Biochemist: How does a binder grip a patch crowded with charged side chains, arginines especially, with little hydrophobic surface between them? That is the problem on YhcF, a GntR-family DNA-binding transcriptional regulator from Actinomycetes.

The target sequence is: MIVSVDNTSPVPPYEQVRSSLAQQINDRTLPVGTKLPTVRKLAADLGIAPNTIARAYRELEEAGLIETRGRAGSFVGASGDQGRQRAQQAAADYASITRKLGLSQGEALAIVSAALEGNVTPIKALGLRERPAH

The starting minibinder, 87 residues long, is: GLEDYYEALRAAEENPQLDYPAISERIAIGRRMYRRAETDEQRALSQDVADNLSNLMFGGLEDDPELVRRIYREVARLARELIRISQ

Predicted complex (target, then binder):
């Protein structure tokens, strides 16, 4: 099974699935072009609601980590290099912001390095992303 | 607006097809409704709309047209409820 869910965790099941798959995609445990199980199959295998898996897959697709190909299925970022393109655009935007703020290149790099190492608390870890869901 | 969204979903229920570009657009509309929601009930309904449409996107349902129709029916019901509570 490519992912498991801990029902005793305070992390919502959809986020456990999303983050596990995202990590495996990013560290190449799931290579580009890998076909994912359908929402129906993965939900059955994990014994959780299909909408939980569907939400996780939607968020992965919005992030460019997976792509749907209609009846052929859903695949790890197999074409268009959309995830890399999004990352490149985000980097270009960051460079523009830091230049406007007058940050040196060295300071701009240090800030992004700290973020990549997880020294900055993500908004979802603070619950802010889920404000409408109280 | 929401009336046009509801009518599009009703039409899809009557002739259920896995039109992935249209489903993707309808998911985006549901996410926008979620972000603009003023009450918890509006947010929950909007999330349910997006989640049910995501089942059509990623579910592998090409050989299960009855389930596709049932999902469109449920999304249409949710959209109608959104209209009701938004008036």
């Amino acid at each position: 099974m490519i992912v498991s869910v801990d029902n005793t965790s305070p992390v919502p099941p959809y986020e456990q699935v999303r983050s596990s798959l995202a990590q495996q995609i990013n560290d190449r445990t799931l290579p580009v072009g890998t076909k994912l199980p359908t929402v129906r199959k993965l939900a059955a295998d994990l014994g959780i609601a299909p909408n939980t898996i569907a939400r996780a897959y939607r968020e992965l697709e919005e992030a460019g980590l997976i792509e749907t190909r209609g009846r052929a299925g859903s695949f790890v970022g197999a074409s268009g290099d959309q995830g890399r393109q999004r990352a490149q655009q985000a980097a270009a935007d960051y460079a523009s912001i830091t230049r406007k703020l007058g940050l040196s290149q060295g300071e701009a790099l240090a800030i992004v390095s700290a973020a990549l190492e997880g020294n900055v608390t993500p908004i979802k870890a603070l619950g802010l992303r889920e404000r409408p869901a109280h | 607006g929401l009336e046009d969204y509801y009518e599009a979903l009703r039409a899809a229920e009557e002739n259920p097809q896995l039109d992935y570009p249209a489903i993707s657009e309808r998911i985006a509309i549901g996410r926008r409704m979620y972000r603009r929601a003023e009450t918890d009930e509006q947010r929950a309904l909007s999330q349910d709309v997006a989640d049910n449409l995501s089942n059509l996107m990623f579910g592998g349902l090409e050989d299960d047209p009855e389930l596709v129709r049932r999902i469109y029916r449920e999304v249409a019901r949710l959209a109608r409820e959104l209209i009701r509570i938004s008036q």

Structural biologist: The structures are computed rather than measured, so every effect on binding is a prediction too. Each design adds one mutation to the incumbent, the best binder so far.

Biochemist: Is D to S at position 51 favourable for binding?

Structural biologist: No, it is predicted to be unfavourable. In the binder's third helix, D51 lies against target N51 and R55 and forms a salt bridge with target R58. Serine cannot supply that charge, which may be why the variant has no reliable placement.

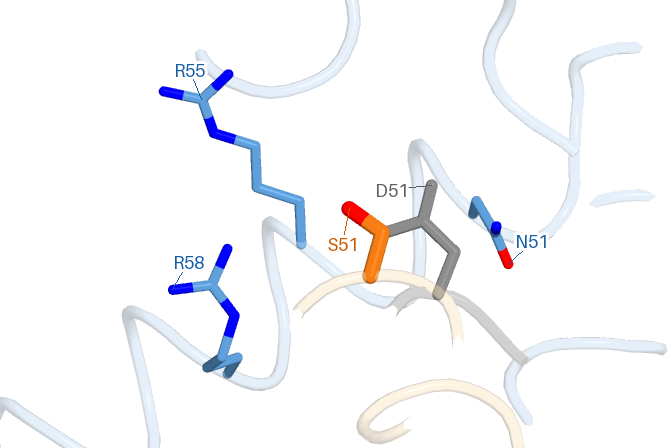
D to S at position 51 near target N51, R55 and R58, with the old side chain gray, the new one orange and target residues blue. Here and below, any dashes link polar atoms that lie close in one sampled model; the discussion ignores those that don't recur across predictions.

Biochemist: Should I expect E to K at position 62 to boost binding?

Structural biologist: No, expect a decline. The binder's loop residue E62 rests against target R71, and with lysine the docking becomes uncertain. Losing a negative charge beside arginine is a plausible cause.

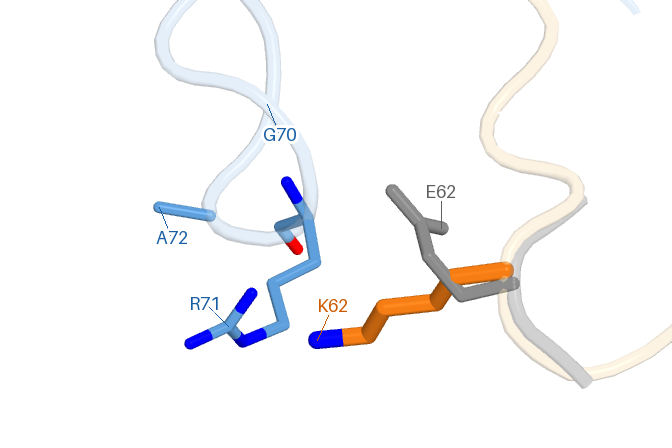
E to K at position 62, overlaid on the earlier pose near target G70, R71 and A72.

Biochemist: Does S to E at position 54 make it bind better?

Structural biologist: No, modelled binding is worse. Binder S54, in helix 3, touches target A54 and hydrogen-bonds to target R58. The glutamate variant has no dependable pose, perhaps because the space is too tight despite the attractive charge.

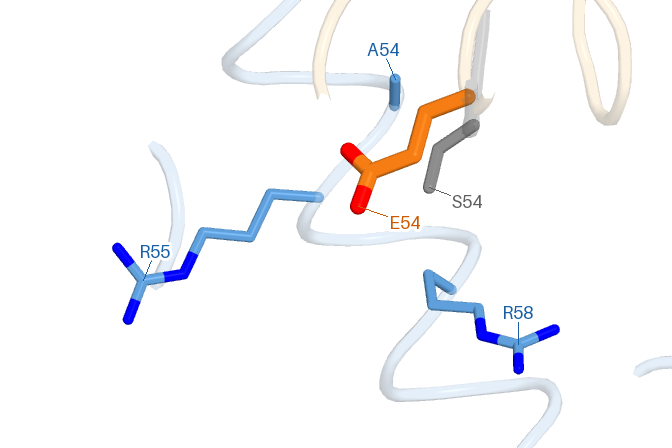
S to E at position 54 near target A54, R55 and R58.

Biochemist: Would E to M at position 62 give weaker or stronger binding than the incumbent?

Structural biologist: Weaker, by prediction, with no clear binding arrangement. Neutral methionine loses just as lysine does, suggesting that the acid itself matters near target R71.

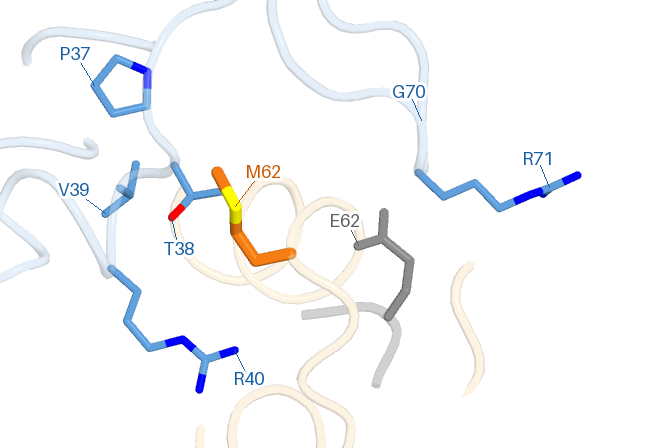
E to M at position 62, overlaid on the earlier pose near target R40, G70 and R71.

Biochemist: Is M to S at position 57 a favourable mutation?

Structural biologist: No, the prediction is unfavourable. Binder M57, in helix 3, leans on target T68. Serine is probably too short to reach it, and the binder's placement becomes doubtful.

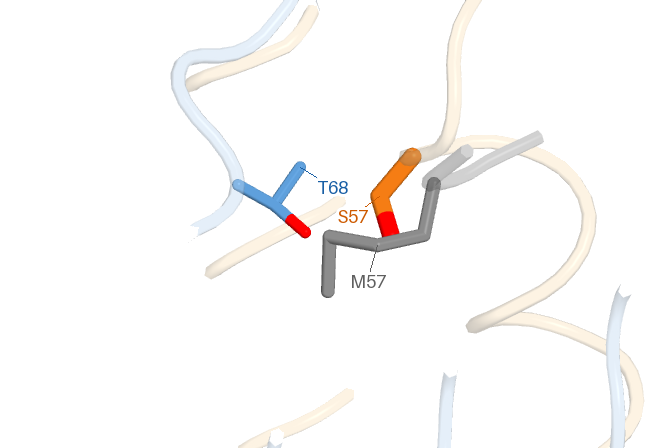
M to S at position 57 near target T68.

Biochemist: Should R to Y at position 31 boost binding?

Structural biologist: No, a decline is expected. Binder R31, in helix 2, sits near the like charge of target R58. Tyrosine should relieve that repulsion, yet gives no trustworthy pose. The contacts don't explain this.

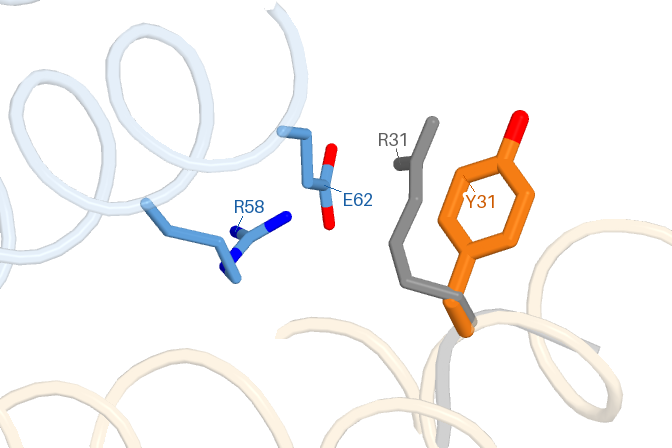
R to Y at position 31, overlaid on the earlier pose near target R58 and E62.

Biochemist: Does F to Q at position 58 improve binding?

Structural biologist: No, predicted binding drops. Binder F58, in helix 3, nestles among target Y57, R58, E61 and T68, and its backbone hydrogen-bonds to that of target V39. Polar glutamine presumably cannot replace the ring's packing, and the docking is unresolved.

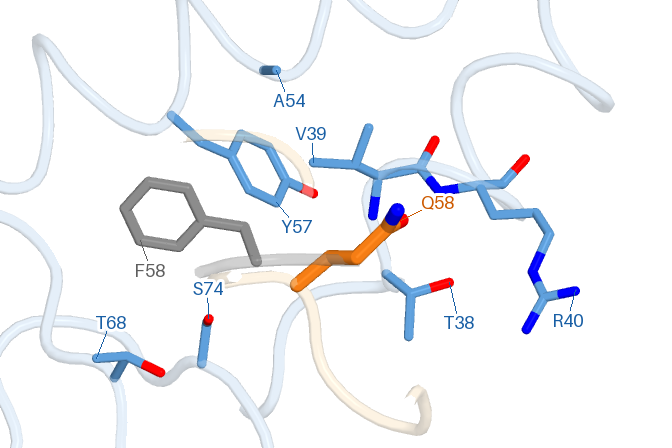
F to Q at position 58, overlaid on the earlier pose near target V39, Y57 and T68.

Biochemist: Would A to V at position 79 weaken or strengthen binding?

Structural biologist: It is predicted to strengthen it greatly, and this design replaces the start as incumbent. Neither residue, in helix 4, keeps contact with the target. Elsewhere, binder D51 gains a salt bridge to target R55 and binder R31 settles against target R58, while binder N55 loses its hydrogen bond to target N51. Valine may adjust how the binder's helices fit together.

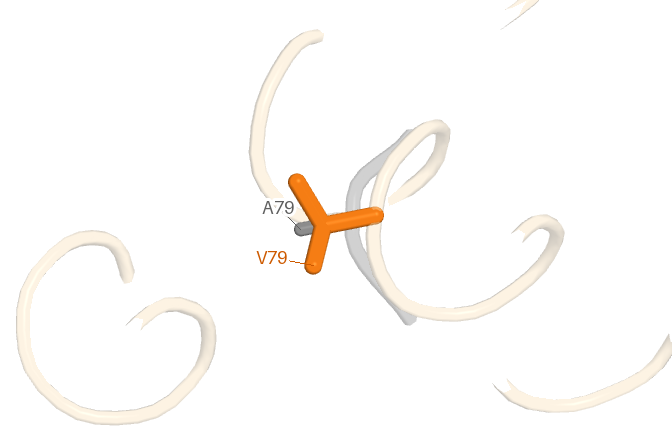
A to V at position 79, with no target residue close enough to show.

Biochemist: Is N to D at position 52 favourable?

Structural biologist: No, it is computed to be unfavourable. Either residue, in helix 3, hydrogen-bonds to target N51, and binder N55 even regains its bond there. These contacts leave the decline unexplained.

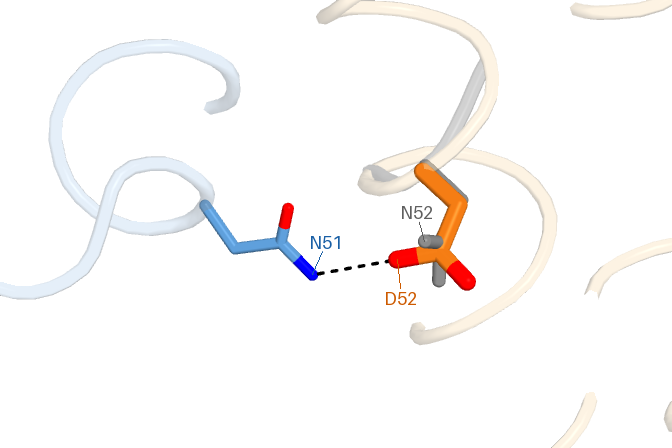
N to D at position 52 near target N51.

Biochemist: Should I expect a boost from A to L at position 76?

Structural biologist: No, expect a large decline. Neither side chain, in helix 4, steadily touches the target, but binder I27 loses contact with target R58 while binder R31 meets target E62. The extra bulk may displace helix 2.

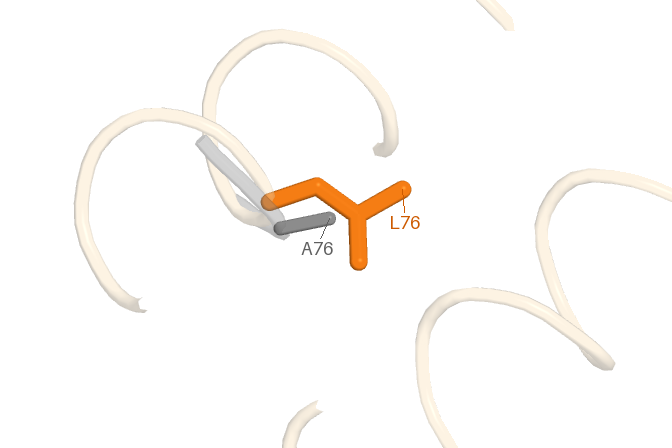
A to L at position 76, with the old binder overlaid on the new pose and no target residue nearby.

Biochemist: Does F to M at position 58 make it bind better?

Structural biologist: No, modelled binding is far worse, with no settled pose. The incumbent's ring contacts target V39, Y57, R58 and E61. Methionine is hydrophobic but flexible, so the flat, rigid shape may be what counts.

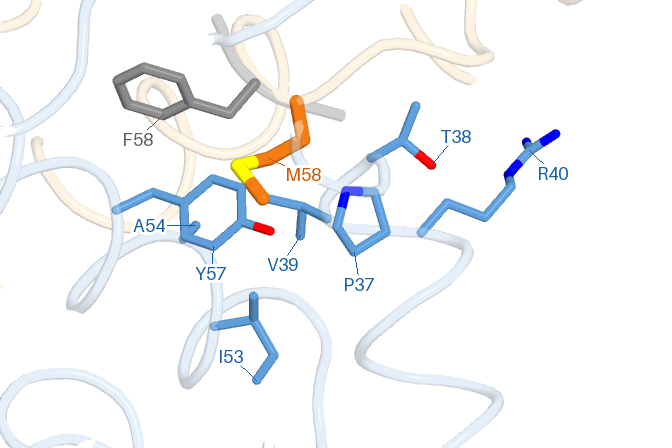
F to M at position 58, overlaid on the earlier pose near target V39, A54 and Y57.

Biochemist: Would Y to E at position 20 bind more weakly or more strongly?

Structural biologist: Much more weakly, by prediction. Binder Y20, in helix 2, covers the target loop at G70 and R71. Glutamate leaves the placement uncertain, suggesting that a complementary charge cannot replace that aromatic surface.

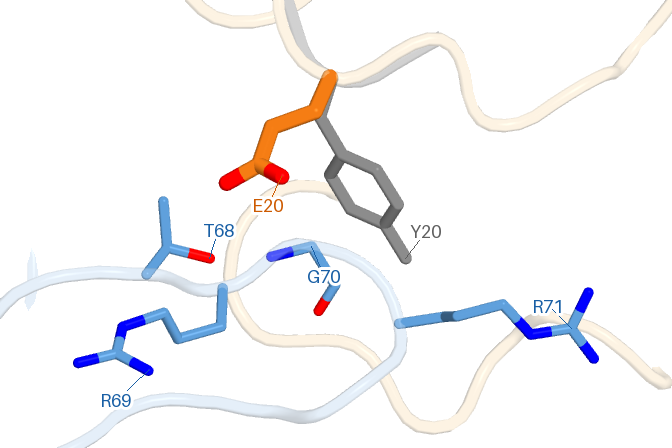
Y to E at position 20, overlaid on the earlier pose near target G70 and R71.

Biochemist: With V79 in the binder, is S to E at position 54 favourable?

Structural biologist: No, it is predicted to be strongly unfavourable. The incumbent's serine still touches target A54 and hydrogen-bonds to target R58. Glutamate again yields no convincing complex, consistent with crowding.

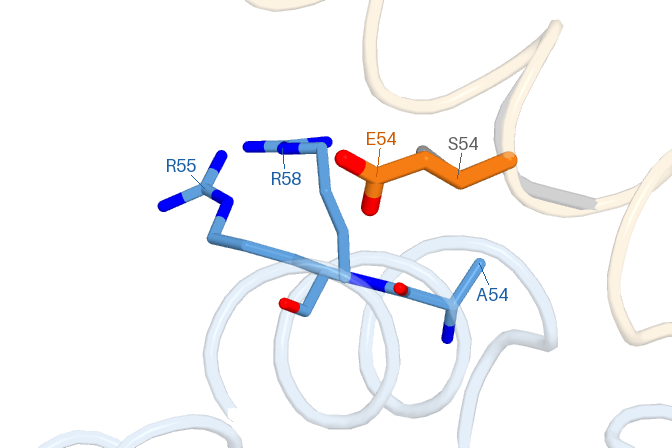
S to E at position 54, overlaid on the earlier pose near target A54, R55 and R58.

Biochemist: Should F to L at position 58 boost binding?

Structural biologist: No, expect a steep decline. The ring's fit against target V39, Y57, R58 and E61 gives way to uncertain docking. Leucine, methionine and glutamine all lose, pointing to a need for aromatic shape.

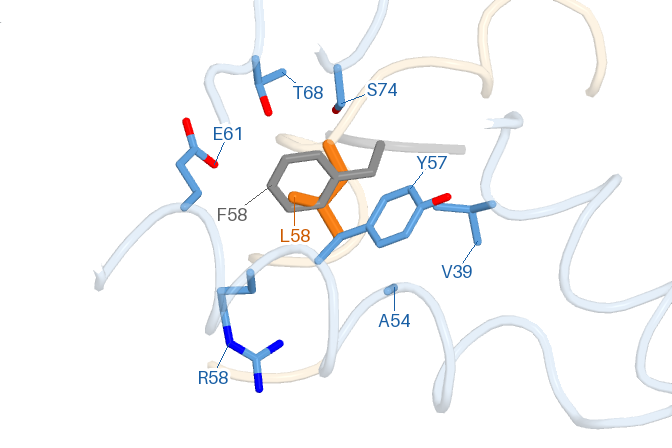
F to L at position 58 near target V39, Y57, R58 and E61.

Biochemist: Does A to L at position 50 improve binding?

Structural biologist: Yes, predicted binding goes up, and this becomes the incumbent. Binder A50, in helix 3, touches target R58 and hydrogen-bonds to it through the backbone. Leucine keeps only the packing, while binder I27 and R31 lose contact with that arginine. It may cover the arginine's carbon chain better and ease repulsion from binder R31.

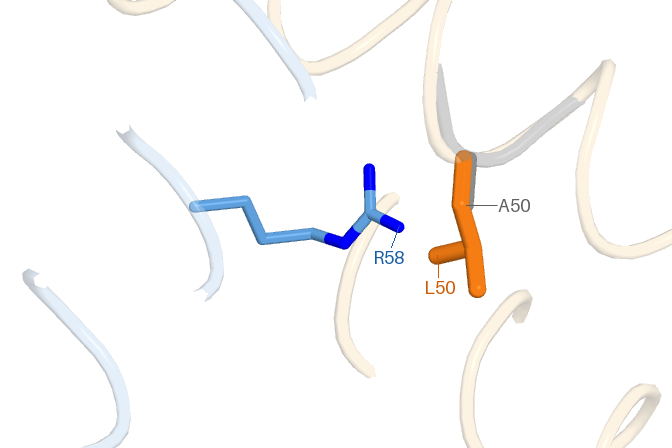
A to L at position 50 near target R58.

Biochemist: Would L to P at position 53 give weaker or stronger binding?

Structural biologist: Far weaker in the prediction, so the incumbent stays. Binder L53 has no lasting target contact, yet the proline variant has no reliable pose. Proline lacks a backbone amide hydrogen and probably distorts helix 3, which carries much of the interface.

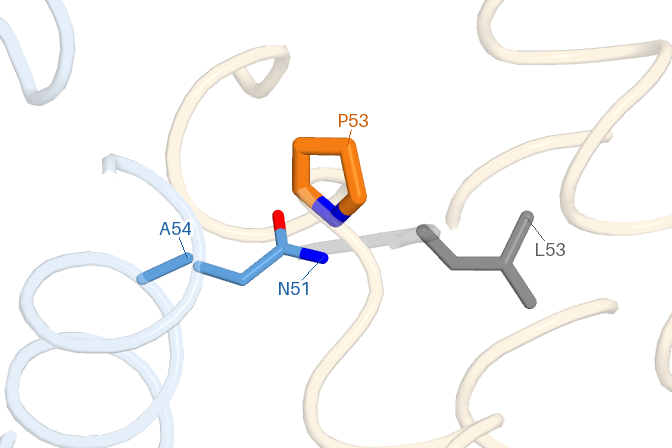
L to P at position 53, overlaid on the earlier pose near target N51 and A54.

Biochemist: Which design is best overall?

Structural biologist: The one carrying A to V at position 79 and A to L at position 50. It is predicted to bind far better than the start, with a confidently modelled interface.

Its sequence is: GLEDYYEALRAAEENPQLDYPAISERIAIGRRMYRRAETDEQRALSQDVLDNLSNLMFGGLEDDPELVRRIYREVARLVRELIRISQ

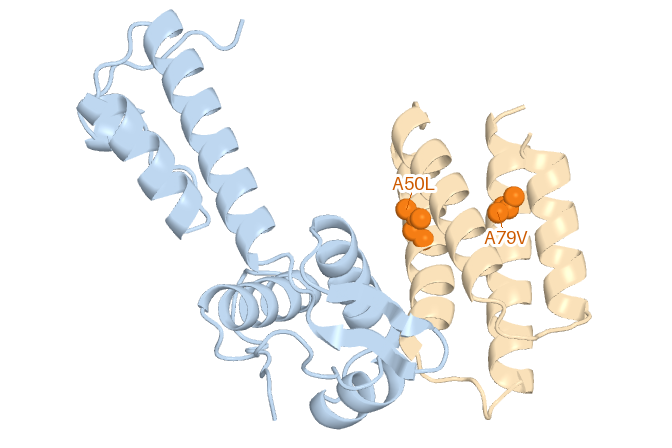
The final complex, with the target pale blue, the binder pale orange and the mutated side chains as orange spheres.

Biochemist: What does this target want from a binder?

Structural biologist: The predictions favour well-placed acids facing its arginines. In the final model, binder D51 pairs with target R55 and R58, binder E62 with target R71, and binder D63 with target R40. Binder R31 supplies the reverse pairing, with target E62.

They also favour aromatic rings at binder positions 20 and 58, methionine at 57 against target T68, a small hydrogen-bonding residue at 54, and leucine at 50 against target R58. Away from the interface, valine at 79 appears to help indirectly.

They argue against removing the acids at binder positions 51 and 62, adding acids at 20, 52 or 54, putting leucine at 76, or interrupting helix 3 with proline.